# Side-chain replacements in a minibinder against a Chitinophagaceae ATPase

The site on this ATPase from Chitinophagaceae posed a problem of mixed chemistry. Its strands, loops and helices placed hydrophobic side chains among charged residues and exposed backbone groups. A binder to such a surface has to cover nonpolar atoms while providing partners for the polar groups that it removes from water.

The target sequence, possibly a single domain of the protein, was: MKHNTQLKIALGVASVHTETSMWRYKAPKGEQGTQIDLLIDRQDLCINICEMKFSIDEFVISKSYATELENKLKVFRSNTGTRKTIFLTMVTTYGVKSIKNYPGLIQQEVKMDALFK

The starting design was a 94-residue minibinder: MELISLERQPNPDDRYVLQVSVVGSRRSARSFKRAFRRRLAAAAAELLGARVVQTNISEEDGESILKVFVLAREAGLPRIEELAREVAAEVAGQ

Folding the sequences together gives this model.
Amino acid sequence: MKHNTQLKIALGVASVHTETSMWRYKAPKGEQGTQIDLLIDRQDLCINICEMKFSIDEFVISKSYATELENKLKVFRSNTGTRKTIFLTMVTTYGVKSIKNYPGLIQQEVKMDALFK
Amino acid sequence: MELISLERQPNPDDRYVLQVSVVGSRRSARSFKRAFRRRLAAAAAELLGARVVQTNISEEDGESILKVFVLAREAGLPRIEELAREVAAEVAGQ
């Protein structure tokens, strides 16, 4: 990602050793696969799972999308076996509408318009 | 500043990340963040090296939601939760 450095600064992890990647899970028959847009694996035993939504308006989290996010976290933990703390991080152009309604699901957001001016 | 949640997530080696969520004005959120970090630093030895690993502030409709994530051993969590409540009350009284 050409903005990884700016994103790490916005997340407050620029001074932490990190490894970044994409992650994809191909499900067995009868199950839906899943994908993580950006995974930031940190040396301080935490992981940022980043979901990128670059819409022209504030992003709205539907109930079905919230369920999809919960499932994505479950799949990630079971397939990686990680015991690290996971921060579900929304990266959006103009922010997440009504984000205060998701305090246990969404740990962090970054508005990319602030990084681009 | 209103404390709206205290949630624990497991971390390796018998540690947890405590998510402290507070809501209020932008000014109150900044005051909470500064005071809470100061209290954690002052109590660091008592808290067995607890430290902030993540913060986030989100704003909507004139409200600010501040989340502070503290990595700590289980034994330190009750004291950290108490500090969060004390700071929230202190900022609310300003």
């Amino acid at each position: 990602m050409k903005h990884n450095t700016q994103l790490k600064i916005a997340l407050g992890v620029a001074s932490v050793h990190t490894e970044t990647s994409m992650w994809r899970y191909k499900a067995p028959k009868g199950e839906q696969g899943t994908q993580i847009d950006l995974l930031i694996d940190r040396q301080d035993l935490c992981i940022n799972i980043c979901e990128m939504k670059f819409s022209i308006d504030e992003f709205v989290i539907s109930k079905s999308y919230a369920t999809e996010l919960e499932n994505k976290l479950k799949v990630f933990r079971s397939n990686t076996g990680t015991r690290k703390t996971i921060f579900l991080t929304m990266v959006t152009t103009y922010g997440v509408k009504s984000i205060k309604n998701y305090p246990g699901l969404i740990q962090q957001e970054v508005k990319m318009d602030a990084l681009f001016k | 500043m209103e404390l709206i949640s205290l949630e624990r997530q497991p971390n390796p080696d018998d540690r947890y990340v405590l998510q402290v969520s507070v809501v209020g004005s932008r000014r109150s959120a900044r005051s909470f963040k500064r005071a809470f970090r100061r209290r954690l630093a002052a109590a660091a030895a008592e808290l067995l090296g607890a430290r902030v690993v993540q913060t986030n502030i989100s704003e909507e409709d004139g409200e600010s939601i501040l989340k502070v994530f503290v990595l700590a051993r289980e034994a330190g969590l009750p004291r950290i939760e108490e500090l969060a409540r004390e700071v929230a009350a202190e900022v609310a009284g300003q």

All structures and outcomes here were computed, so experiments might show different effects on binding.

The binder met the target with four strands. Each step made one or two replacements in the reference, meaning the best design up to that point, and was compared with it.

## Step 1: Gln19Tyr and Glu60Ala

Gln19Tyr and Glu60Ala together reduced predicted binding. In the reference, Gln19 on strand 2 hydrogen-bonded to the backbone of target Pro103, while Glu60 on strand 3 lay against target Lys97 and Ser98 and bonded to Ser98 and the Ile99 backbone. Tyrosine is bulkier than glutamine, and alanine has no polar side chain, so either could have disturbed these bonds. The variant could not be placed reliably on the target, leaving the cause open.

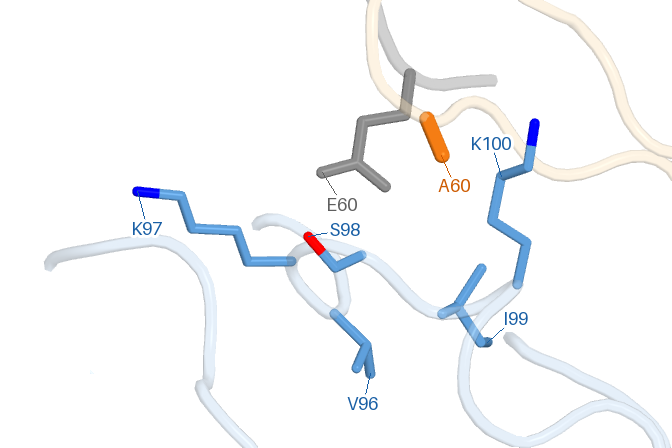
Glu60Ala beside target residues Val96 to Lys100, with the old side chain in gray, the new one in orange and target residues in blue. In every panel, a dashed line is a polar contact in that particular model; the text follows the consensus of the predictions, so the two can differ.

## Step 2: Gln9Asn

Gln9Asn, on strand 1, gave a poorer predicted binder. The glutamine had rested against target Thr85, and no dependable binding arrangement emerged for the variant. Asparagine keeps the amide but is one methylene shorter, which suggested that reach mattered here.

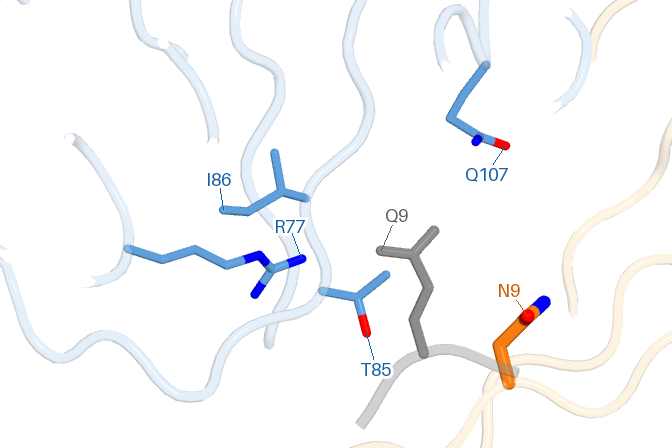
Gln9Asn near target Arg77, Thr85, Ile86 and Gln107.

## Step 3: Ile65Leu

With Ile65Leu on strand 4, predicted binding was greatly improved. Isoleucine had packed against target Lys100, whereas leucine reached both Ile99 and Lys100. Moving the branch point away from the backbone probably gave a better fit to the nonpolar parts of these helical residues.

Elsewhere, binder Gln9 gained hydrogen bonds to target Arg77 and the Ile86 backbone, and binder Lys67 bonded to the backbone of target Gln107, although binder Glu60 lost its bond to target Ile99. Leu65 was carried forward.

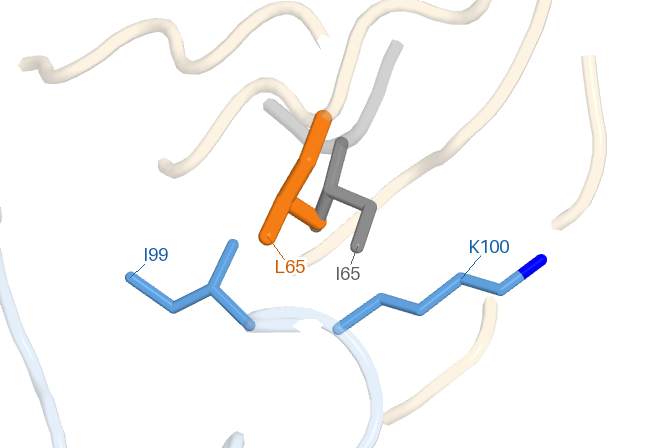
Ile65Leu beside target Ile99 and Lys100.

## Step 4: Gln9Asp and Val23Ile

Combining Gln9Asp with Val23Ile produced a much poorer predicted binder. Gln9 had linked target Arg77, Thr85 and Ile86, while Val23 on strand 2 only grazed target Lys100. Aspartate might attract an arginine, but it is shorter than glutamine and cannot donate a hydrogen bond. That explanation remained tentative, because the variant had no trustworthy placement and the larger residue at position 23 could also have contributed.

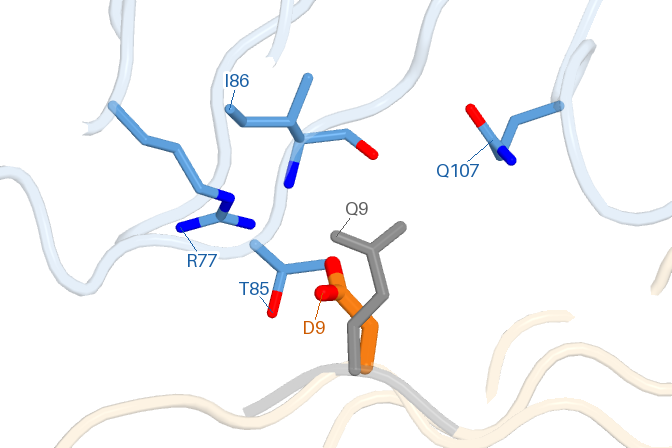
Gln9Asp near target Arg77, Thr85 and Ile86, with the variant laid onto the earlier design's pose.

## Step 5: Glu7Gln and Asn11Asp

Glu7Gln and Asn11Asp, both on strand 1, sharply reduced predicted binding. Position 7 lost its contact with target Gly104. Asp11 still bonded to target Thr85 but lacked asparagine's bond to the backbone of target Leu45, as expected when an amide donor is removed.

Binder Gln9 also lost its contacts with target Arg77, Thr85 and Ile86. New interactions, including a salt bridge from binder Asp13 to target Arg83, apparently did not offset the disturbance along this strand.

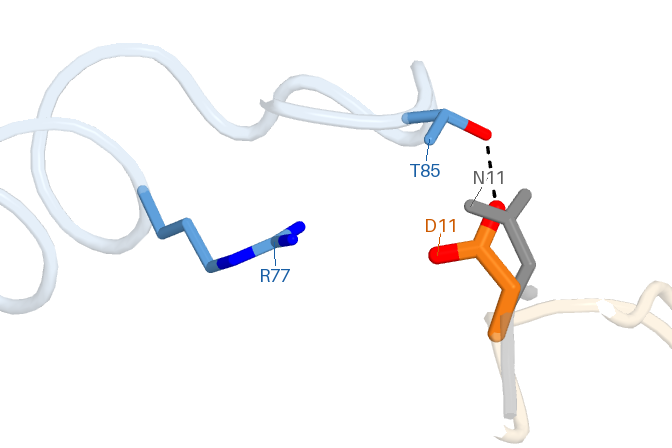
Asn11Asp near target Arg77 and Thr85, with the old binder laid onto the new pose.

## Step 6: Asn11His and Lys67Arg

Asn11His with Lys67Arg improved predicted binding. His11 kept the hydrogen bond to target Thr85 and packed against target Leu45 instead of bonding to its backbone. On strand 4, Arg67 preserved lysine's bonds to the backbone of target Ile106 and Gln107 and extended its packing to Gln108.

Binder Pro12 gained contact with target Lys84, while the backbone of binder Val53 lost its bond to target Arg42. Both new side chains carry flat groups that can pack as well as hydrogen-bond, which may explain the gain. Their effects were not separated, and both entered the reference.

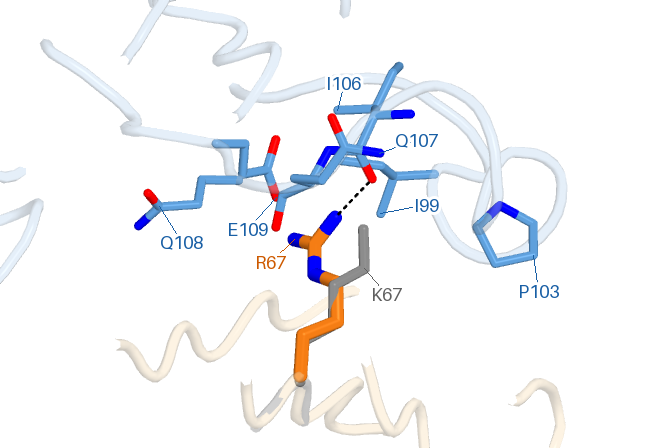
Lys67Arg among target Ile99, Pro103 and Ile106 to Glu109.

## Step 7: Gln9Leu and Phe69Ile

The variant with Gln9Leu and Phe69Ile was a poorer predicted binder. Leu9 lay against target Thr85 and Phe87 but could not reproduce glutamine's hydrogen bonds. On strand 4, Phe69 had covered target Phe87 and Gln107, whereas isoleucine hardly reached Phe87. Binder Gln54 also lost its packing against target Phe87 and Gln108. The missing polar bonds, the missing ring or both could have been responsible.

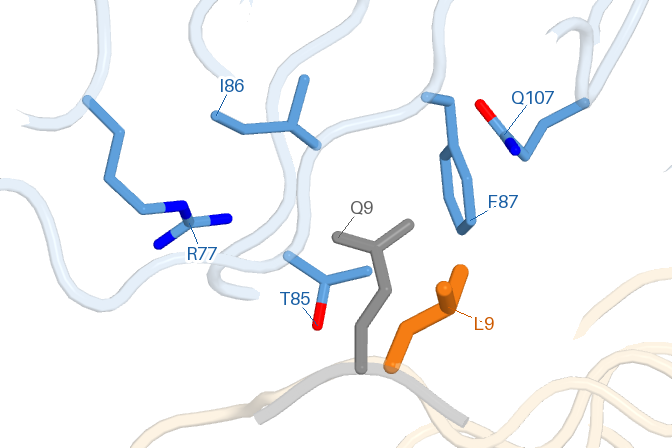
Gln9Leu near target Arg77, Thr85, Ile86 and Phe87.

## Step 8: Ser21Val and Val23Thr

After Ser21Val and Val23Thr on strand 2, predicted binding was reduced. Valine at position 21 made only the marginal contact with target Pro103 that serine had made. Val23 packed against target Lys100 in this reference, but the more polar threonine found no lasting partner. Contacts from binder Ser5 to target Pro103 and from binder Leu65 to target Ile99 also disappeared, suggesting a looser fit along this edge.

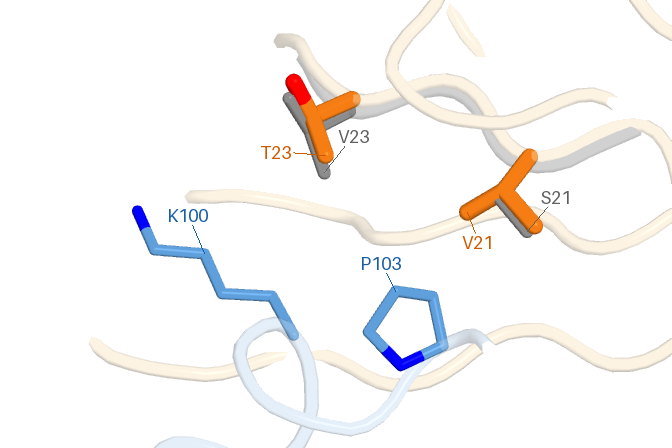
Ser21Val and Val23Thr beside target Lys100 and Pro103.

## Step 9: Glu60Arg and Glu63Ser

Glu60Arg paired with Glu63Ser reduced predicted binding. Binder Glu60 had sat near the like charge of target Glu58. Arginine formed salt bridges with target Glu58 and Glu109, but brought its own charge close to target Lys111. On strand 4, Ser63 gave up glutamate's salt bridge to target Lys100. That loss or the new repulsion may have outweighed the added charge pairs.

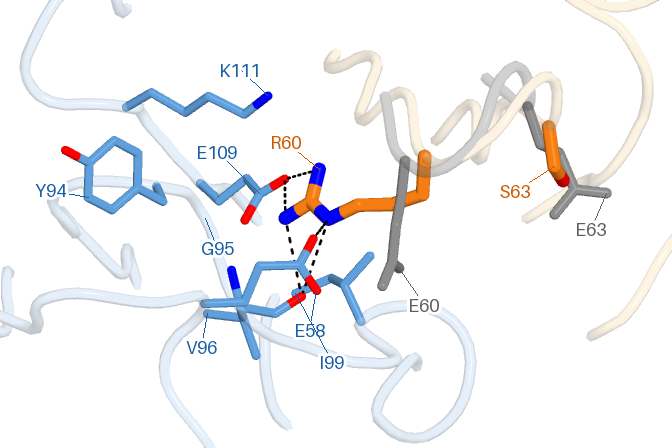
Glu60Arg and Glu63Ser with target residues including Glu58, Val96, Glu109 and Lys111.

## Step 10: Ser58Arg and Leu65Ile

Ser58Arg and Leu65Ile yielded a far poorer predicted binder, whose position on the target was uncertain. Binder Ser58 on strand 3 had hydrogen-bonded to target Glu109, and Leu65 had covered target Ile99 and Lys100. Restoring isoleucine reversed the favorable replacement of step 3 and probably explained part of the decline. Arginine may also have been too large for the space that serine occupied.

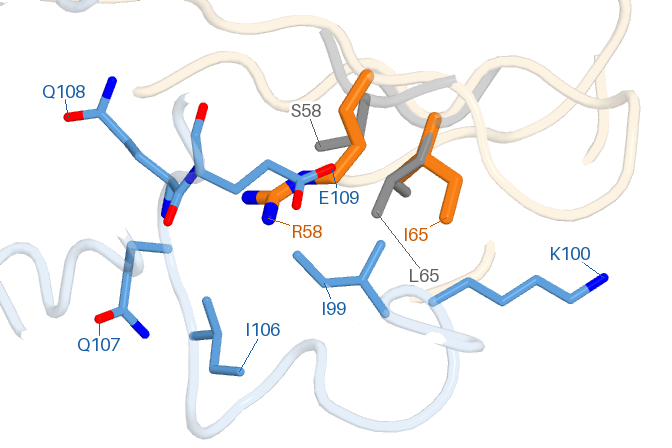
Ser58Arg and Leu65Ile near target Ile99, Lys100 and Glu109, with the variant laid onto the earlier design's pose.

## Step 11: Glu7Lys and Leu65Glu

With Glu7Lys and Leu65Glu, predicted binding was reduced. Neither new side chain held a consistent contact, so position 7 left target Gly104 and position 65 left target Ile99 and Lys100. Glu65 formed no salt bridge despite the nearby lysine, consistent with a patch better suited to nonpolar packing. Binder Gln9 also lost contact with target Arg77 and Thr85, although binder Val53 and Gln54 gained interactions.

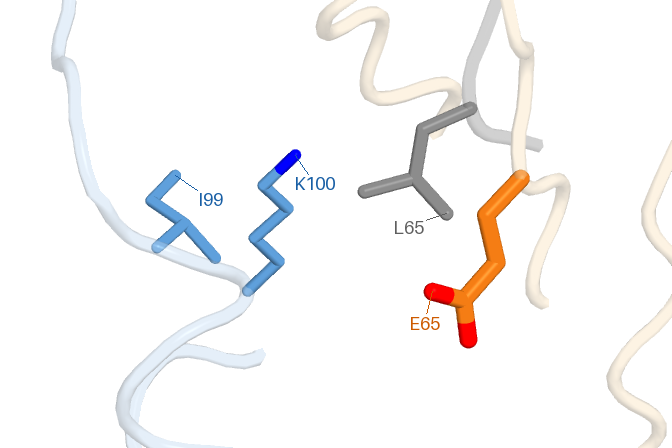
Leu65Glu beside target Ile99 and Lys100.

## Step 12: Gln54Asp and Glu60Asn

Gln54Asp and Glu60Asn, both on strand 3, made a better predicted binder. Gln54 had hydrogen-bonded to target Arg42 and the backbone of target Leu11. Aspartate gave up the backbone bond but formed a salt bridge with Arg42, bonded to target Gln108 and stayed against target Phe87. Asn60 relinquished contacts with target Lys97 and Ser98 and hydrogen-bonded to target Glu58, where glutamate had faced a like charge.

Binder Phe69 also gained contact with target Gln108. Better charge matching at either position could account for the result, and both replacements were carried forward.

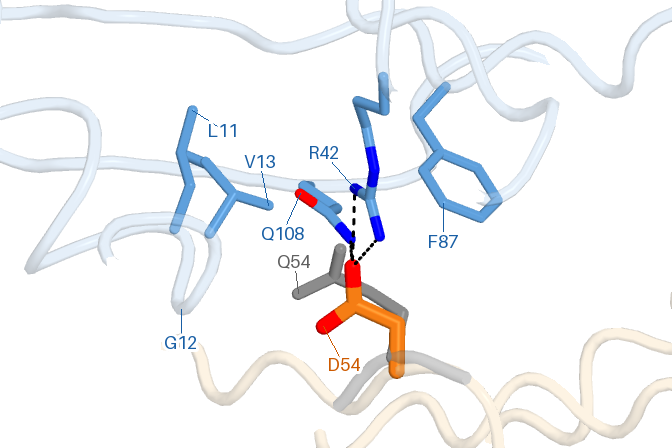
Gln54Asp near target Leu11, Arg42, Phe87 and Gln108.

## Step 13: Phe69Leu

Phe69Leu alone reduced predicted binding. Leucine still touched target Phe87 and Gln107 but no longer reached Gln108. The salt bridge from binder Asp54 to target Arg42 was lost, as was the packing of binder Leu65 against target Lys100. The broad phenyl ring therefore seemed to support contacts beyond its own.

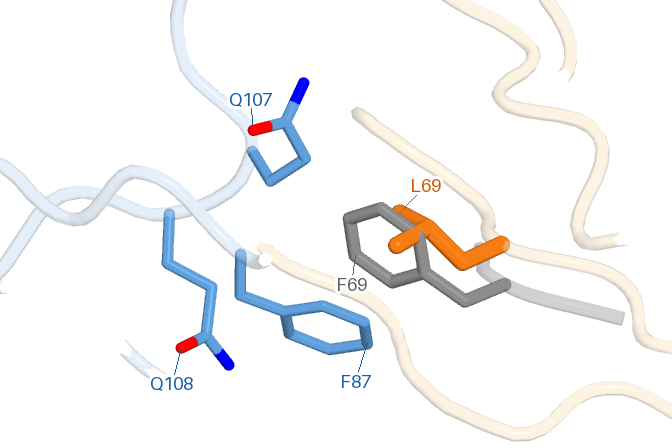
Phe69Leu beside target Phe87, Gln107 and Gln108.

## Step 14: Glu7Val and Pro12Trp

Introducing Glu7Val and Pro12Trp on strand 1 greatly reduced predicted binding. Val7 did not maintain the contact with target Gly104. Trp12 met target Leu45 and Arg83 but, unlike proline, missed Lys84. The backbone of binder Pro10 also lost its hydrogen bond to target Thr85. Proline's rigid ring may have held this segment in a suitable shape, though its role was not tested alone.

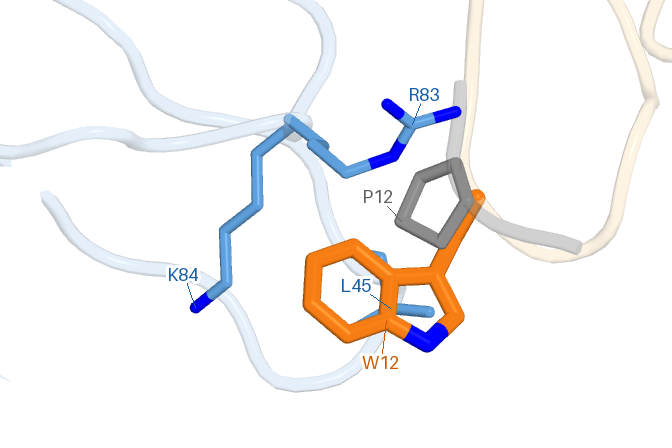
Pro12Trp beside target Leu45, Arg83 and Lys84.

## Step 15: Glu7Ile and Ser21Met

Glu7Ile with Ser21Met resulted in a poorer predicted binder. Position 7 exchanged target Gly104 for Pro103, and Met21 packed against target Lys100 and Pro103, where serine had made little contact. Meanwhile, binder Ser5, Gln9 and Val23 lost their contacts with target Pro103, Arg77 and Lys100, respectively. The added hydrophobic groups may simply have displaced existing interactions.

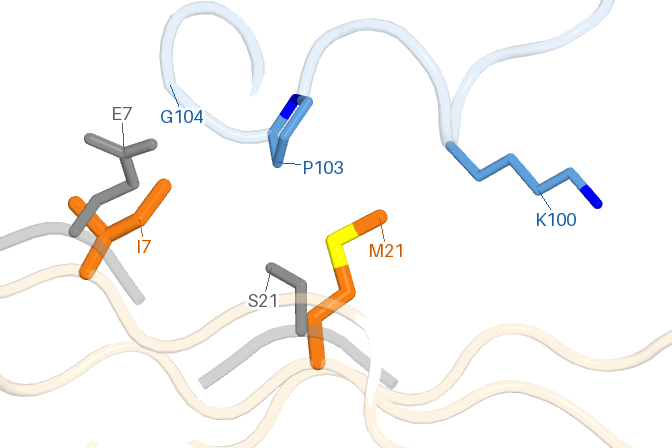
Glu7Ile and Ser21Met near target Lys100, Pro103 and Gly104.

## Step 16: Val23Phe and Val53Gly

The design carrying Val23Phe and Val53Gly was a much poorer predicted binder. Val23 had rested on target Lys100, while Val53 on strand 3 only brushed target Arg42 and Asp44. The modelled complex was too uncertain to reveal new contacts. Phenylalanine might have crowded Lys100, and glycine, which generally favors strands less than valine does, might have loosened the binder's sheet.

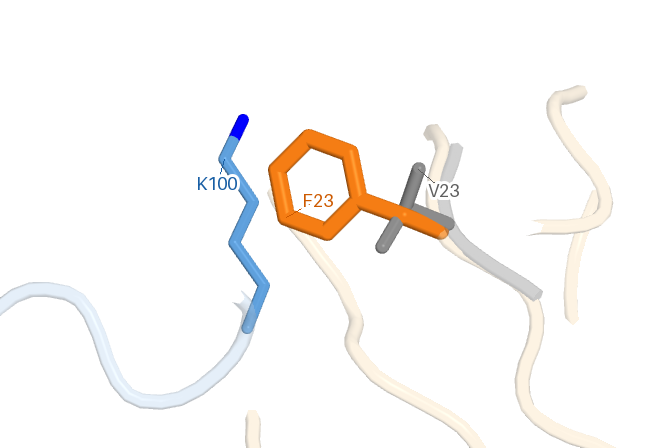
Val23Phe beside target Lys100, with the variant laid onto the earlier design's pose.

## Step 17: Glu59Asn and Phe69His

Glu59Asn and Phe69His together reduced predicted binding. Position 59 on strand 3 bonded to target Lys111 through its backbone, and asparagine preserved that bond. His69 retained target Phe87 and Gln107 but lost Gln108. Binder Asp54 again lost its salt bridge, and binder Arg67 lost its bond to the backbone of target Gln107. The resemblance to Phe69Leu suggested a cost from the smaller, more polar ring, without excluding one from Asn59.

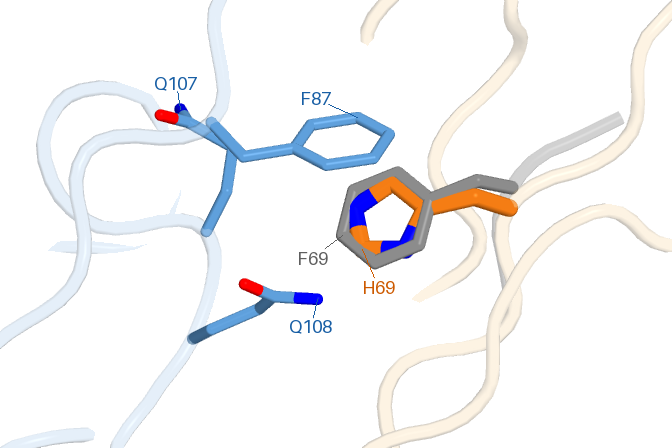
Phe69His beside target Phe87, Gln107 and Gln108.

## Step 18: Phe69Val

With Phe69Val, predicted binding was greatly reduced. Valine reached only target Phe87, losing Gln107 and Gln108. Binder Asp54 lost its salt bridge and its packing against Phe87, and binder Ser58 no longer bonded to target Glu109. The penalty exceeded that of leucine in the same reference, consistent with a growing cost as this side chain shrank.

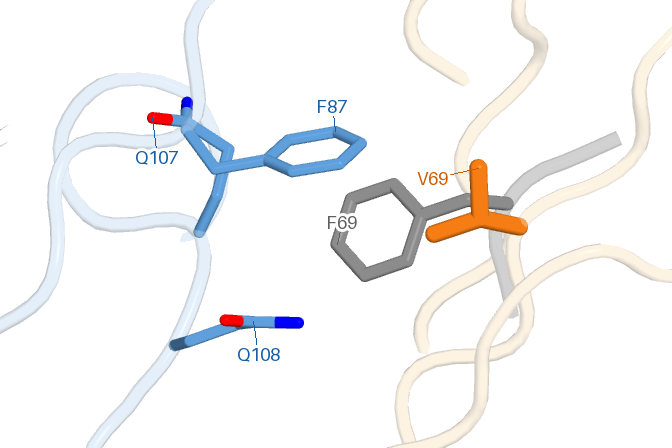
Phe69Val beside target Phe87, Gln107 and Gln108.

## The final design: Asn11His, Gln54Asp, Glu60Asn, Ile65Leu and Lys67Arg

The reference established in step 12 was the best design overall. It was a far better predicted binder than the starting design, and its interface was modelled with confidence.

Its sequence was: MELISLERQPHPDDRYVLQVSVVGSRRSARSFKRAFRRRLAAAAAELLGARVVDTNISENDGESLLRVFVLAREAGLPRIEELAREVAAEVAGQ

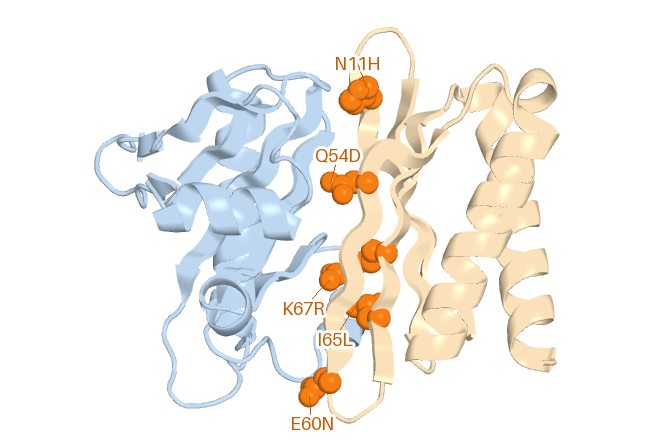
The whole final complex, with the target in pale blue, the binder in pale orange and side chains that differ from the start as orange spheres.

## What the predictions favored at this site

The predictions favored closely fitted hydrophobic residues on strand 4, with leucine at binder position 65 against target Ile99 and Lys100, and phenylalanine at position 69 against target Phe87, Gln107 and Gln108. On strand 1, they favored the long, neutral amide of Gln9, which reached target Arg77 and the Ile86 backbone. Single replacements supported all three preferences.

Evidence for the other positions came from paired replacements and was less specific. The favored binder combined His11 beside target Leu45 and Thr85 with Arg67 along the backbone of target Ile106 and Gln107. It also placed acidic Asp54 opposite target Arg42 and neutral Asn60 opposite target Glu58. Binder Glu7, Pro12, Val23, Ser58 and Glu63 appeared worth retaining, although none was varied alone.

The predictions argued against smaller residues at binder position 69, isoleucine or an acid at position 65, and shorter or nonpolar side chains at position 9. They also disfavored variants that gained salt bridges or hydrophobic contacts at the expense of established interactions around target Thr85 and Lys100.